Side-chain replacements in an antibody Fv against 8-oxo-dGTP diphosphatase

The starting design was an antibody Fv modelled against a bacterial 8-oxo-dGTP diphosphatase, with its heavy chain making most of the contacts. All structures and binding effects described here were computed, and none was measured. Numbering runs sequentially along each chain and follows no antibody scheme.

Target: MTEVVAALIWDNGKFMICRRPKNKARGLLWEFIGGKVEPGESKAQALIRECREELAVTLSVGDVFMDVIHEYPDITVHLTLFNAQIAQGVVQMLEHFDIRWITPDEIPNYEFCPADDEILKRIMKI

Starting design: VH: EVQLVQSGAEVKKPGESLKISCKGSGYFSTLGRMGWVRQMPGKGLEWMGIIVPYLSSTRYSPSFQGQVTISADKSITTAYLQWSSLKASDTAMYYCARIIIADNGRSNYWGQGTLVTVSS VL: DIVMTQTPLSSPVTLGQPASISCRSSQSLLDSYGDNLLSWLQQRPGQPPRLLIYKASNRYSGVPDRFSGSGAGTDFTLKISRVEAEDVGVYYCMQSLSKPSTFGGGTKVEIK

CDR-H1 and CDR-H2 lay against the target's helices. Heavy Y27 and S29 hydrogen-bonded to target D117, while heavy L31, Y54 and L55 covered target L120, K121 and M124. Heavy R33 and V52 rested on target P108. In CDR-H3, heavy R98 formed a salt bridge with target E111, and heavy R106 reached target L28. Light Y33 and D35 met target R100.

The heavy S29E mutant was predicted to bind far worse and was dropped. Serine had hydrogen-bonded to target D117, whereas glutamate left the complex without a reliable pose. A longer, negatively charged side chain probably sat poorly beside that aspartate.

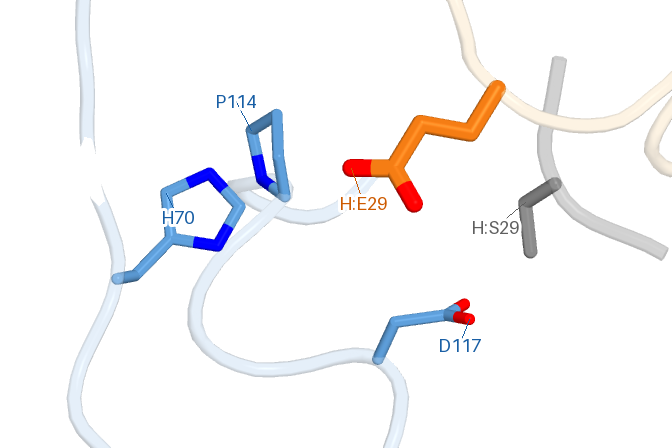
Heavy S29E laid onto the earlier pose near target H70, P114 and D117, with the old side chain gray, the new one orange and target residues blue. The close-ups each come from a single predicted structure, whose polar contacts are dashed; the text follows the consensus of the predictions, so the two can differ.

Introduced into the parent sequence, heavy V52W produced a large loss in predicted binding. Valine had packed against target P108, but with tryptophan the Fv could not be placed with confidence. The indole may have needed more room than the site offered.

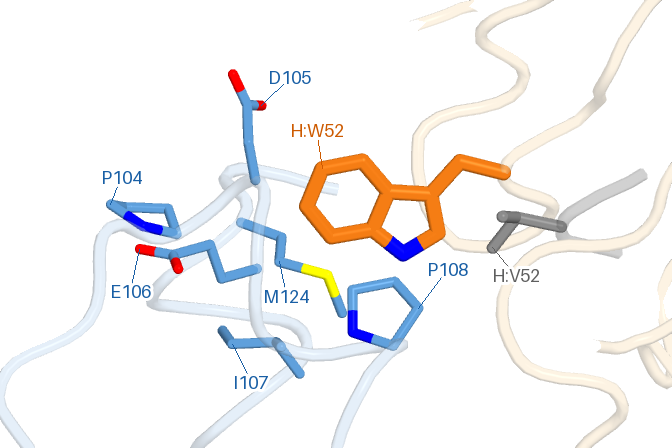
Heavy V52W with target P104 through P108 and M124.

Carrying heavy S107Y, the binder was essentially unchanged in computed binding, so serine stayed. Serine had only grazed target E111, while tyrosine lay against both L29 and E111. The ring evidently fitted, but the added contact brought no clear benefit.

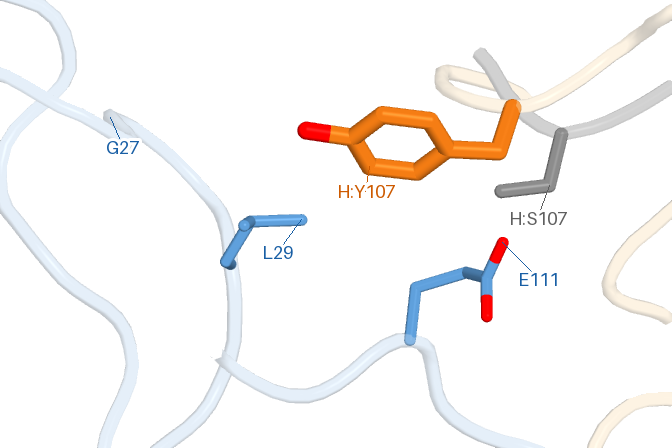
Heavy S107Y with target G27, L29 and E111.

The replacement heavy V52F made the modelled hold on the target far looser. Valine's contact with target P108 gave way to an uncertain pose. Together with the tryptophan result, this suggested a space too tight for an aromatic ring.

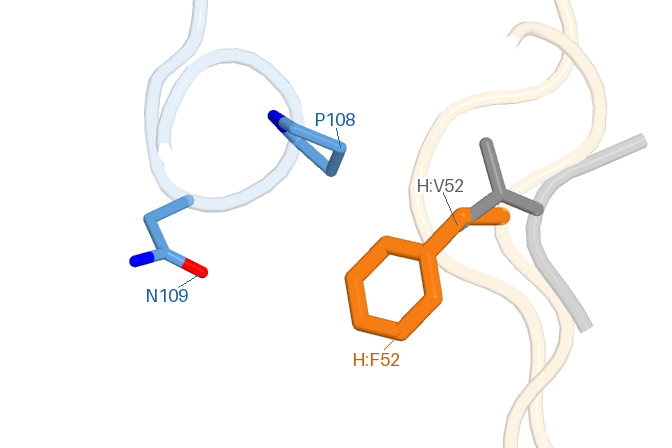
Heavy V52F laid onto the earlier pose beside target P108 and N109.

The heavy L31F mutant's predicted affinity was far lower than that of the parent sequence. Leucine had nestled against target L120, K121 and M124, and phenylalanine yielded no dependable arrangement. This helical surface seemingly suited a branched aliphatic group better than a broad, rigid ring.

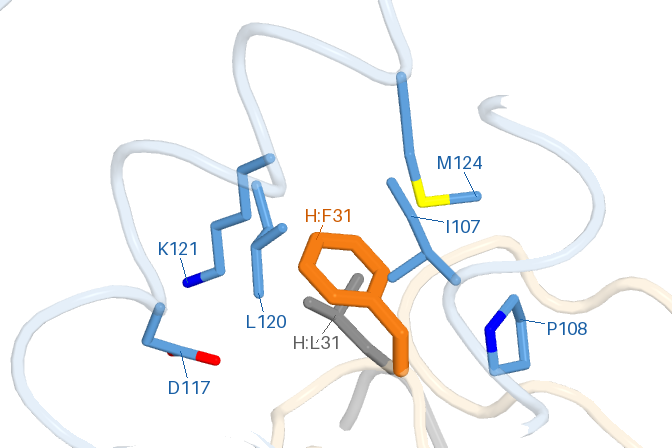
Heavy L31F with target I107, P108, D117, L120, K121 and M124.

The heavy L55D mutant was predicted to bind better and became the parent sequence. Leucine had leaned on target M124, which aspartate hardly reached, so the contacts did not explain the gain. A negative charge may have suited a target helix carrying K121 and K125, although no salt bridge appeared.

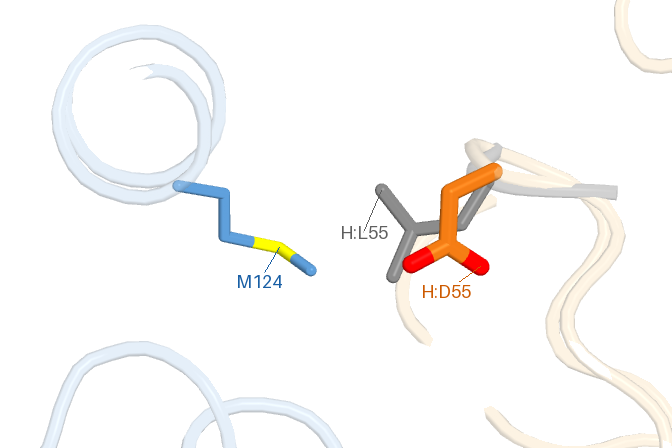
Heavy L55D with target M124.

Introduced into this new parent sequence, heavy Y54L caused a large loss in computed binding. Tyrosine had rested against target K121, and with leucine no convincing pose emerged. An aromatic face can lie along a lysine's hydrocarbon stem, a contact the shorter leucine perhaps could not reproduce.

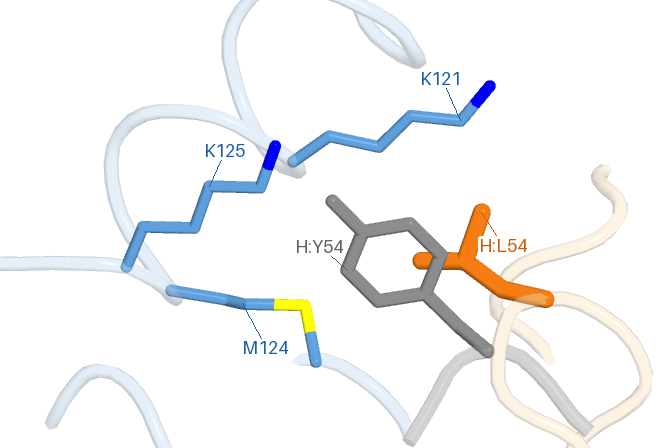
Heavy Y54L with target K121, M124 and K125.

With heavy R98S, the binder was severely impaired in predicted binding. Arginine only brushed target E111 in the parent sequence, yet serine left the Fv's placement in doubt. So slight a contact did not account for the loss. Arginine may have supplied favorable charge near the glutamate or supported the base of CDR-H3.

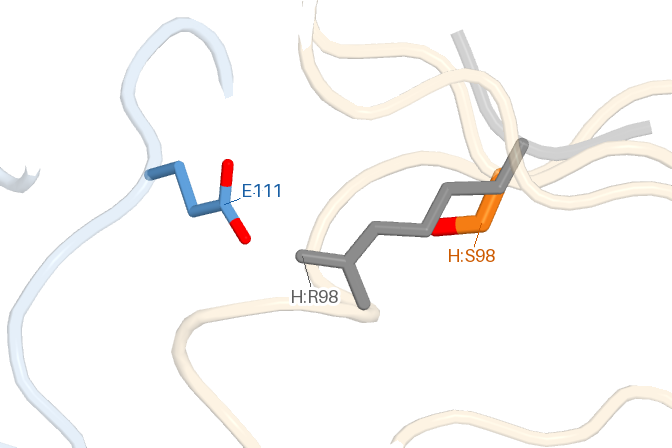
Heavy R98S with target E111.

Heavy A102V left the modelled hold neither clearly tighter nor looser and was not carried forward. Both side chains sat against target N109 and Y110, while the mutant lost the contact between heavy R106 and target L28. The extra bulk appeared to be tolerated but found no new partner.

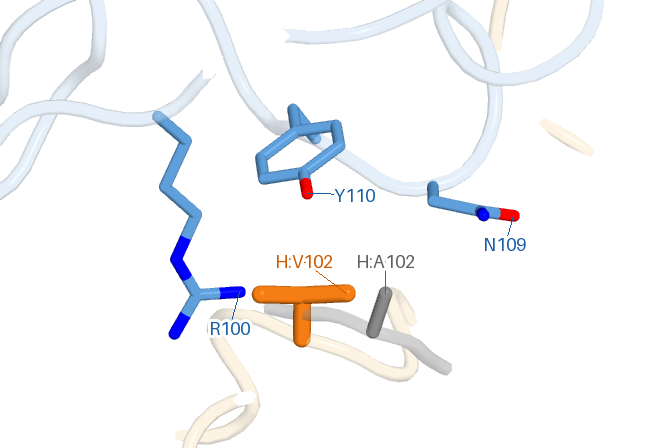
Heavy A102V with target R100, N109 and Y110.

The expected affinity of the light Y33W mutant was lower than that of the parent sequence. Either ring packed against target R100, so the contacts left the decline unexplained. Tyrosine's smaller ring or its hydroxyl may have been the better match for the arginine.

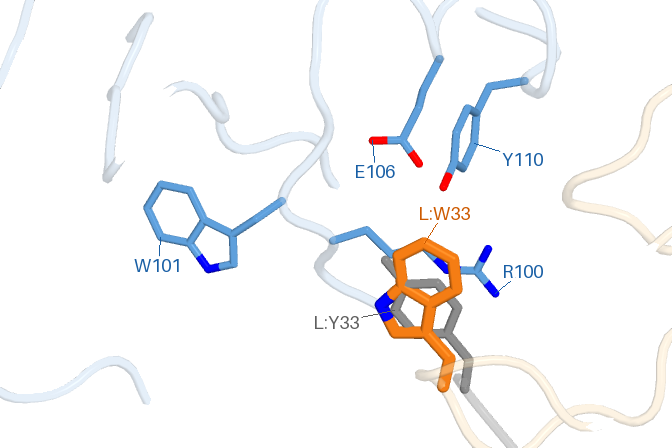
Light Y33W with target R100, W101, E106 and Y110.

The heavy D103N mutant was predicted to bind far better, and the replacement joined heavy L55D in the parent sequence. Aspartate had formed a salt bridge with target R19, hydrogen-bonded to W30 and touched W30 and Y110. Asparagine instead hydrogen-bonded to the backbone of target L28 and E111 and packed against E111. The backbone of heavy A102 took over bonding to target R19 and W30. Heavy I100 gained contact with target E111, while heavy S107 lost its hydrogen bond to it. An amide can donate hydrogen bonds that a carboxylate cannot, which probably let the loop settle into an arrangement worth more than the salt bridge.

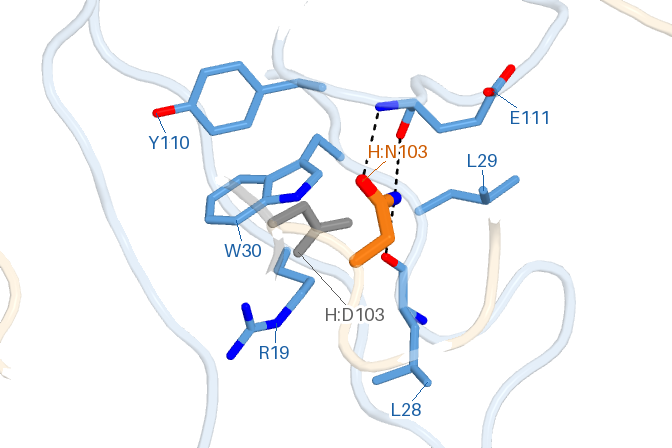
Heavy D103N, with the old binder laid onto the new pose, near target R19, L28, L29, W30, Y110 and E111.

Placed in that parent sequence, heavy S29N produced a large loss in predicted binding. Serine's hydrogen bond to target D117 dwindled to a marginal contact. Heavy Y54 and S107 gained hydrogen bonds to target K125 and E111, respectively, but heavy R98 lost its salt bridge to E111, and heavy A102 and N104 lost their packing against target W30 and L28. As with glutamate, a larger polar group seemed unable to stand in for the small hydroxyl.

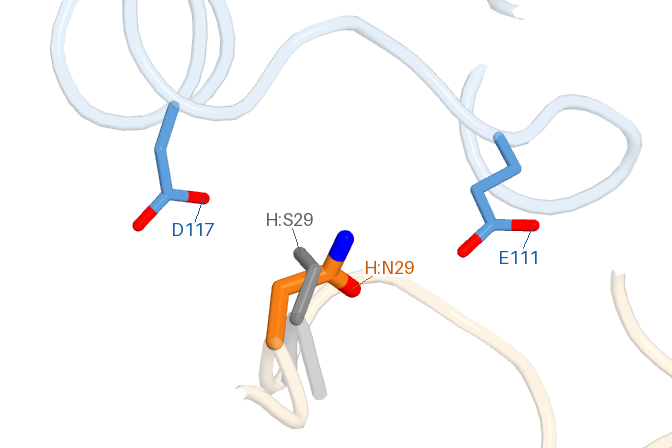
Heavy S29N with target E111 and D117.

Carrying heavy R106Y, the binder was greatly weakened in computed binding. Arginine had stretched along target R26, L28 and L29 and hydrogen-bonded to the backbone of G27, whereas tyrosine found no lasting contact. Heavy A102 also lost its backbone bonds to target R19 and W30 and its packing against W30, suggesting that the long, flexible arginine helped anchor the whole loop.

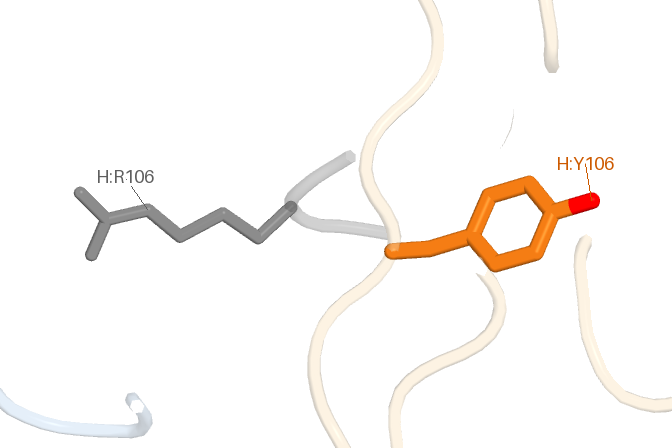
Heavy R106Y, with the old binder laid onto the new pose and no target residues drawn.

The replacement heavy N103Y made the predicted hold far looser. Asparagine's bonds to the backbone of target L28 and E111 were exchanged for ring contacts with R100 and Y110. Light Y33 gained a hydrogen bond to the backbone of target W101, but heavy A102 again lost its grip on target R19 and W30. That loop arrangement apparently depended on a compact amide, which neither aspartate nor tyrosine supplied.

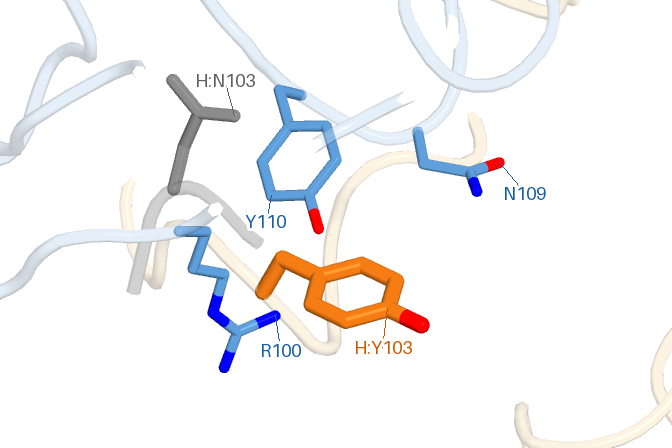
Heavy N103Y, with the old binder laid onto the new pose, near target R100, N109 and Y110.

The best design carried heavy L55D and D103N. It was predicted to bind far better than the starting design, with a confidently modelled interface.

Final design: VH: EVQLVQSGAEVKKPGESLKISCKGSGYFSTLGRMGWVRQMPGKGLEWMGIIVPYDSSTRYSPSFQGQVTISADKSITTAYLQWSSLKASDTAMYYCARIIIANNGRSNYWGQGTLVTVSS VL: DIVMTQTPLSSPVTLGQPASISCRSSQSLLDSYGDNLLSWLQQRPGQPPRLLIYKASNRYSGVPDRFSGSGAGTDFTLKISRVEAEDVGVYYCMQSLSKPSTFGGGTKVEIK

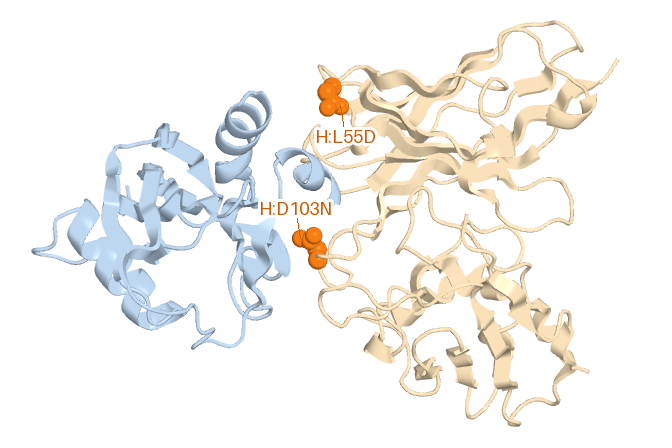
The whole final complex, with the target pale blue, the binder pale orange and the side chains from heavy L55D and D103N as orange spheres.

Along the target's helices, the predictions favored closely fitted side chains: a small hydroxyl at heavy 29 for target D117, leucine at heavy 31 for I107, L120 and K121, compact valine at heavy 52 for P108, and tyrosine at heavy 54 for K121 and M124. Aspartate was preferred to leucine at heavy 55. In CDR-H3, they favored a neutral amide at heavy 103 and arginine at heavy 106, both bonding to the target's backbone, along with arginine at heavy 98 near target E111. Target R100 was better served by tyrosine than by tryptophan at light 33.

The predictions argued against shortening heavy Y54 or R98, enlarging heavy S29, or placing aromatic rings at heavy 31, 52, 103 or 106. Even where added bulk was tolerated, at heavy 102 and 107, it brought no computed gain.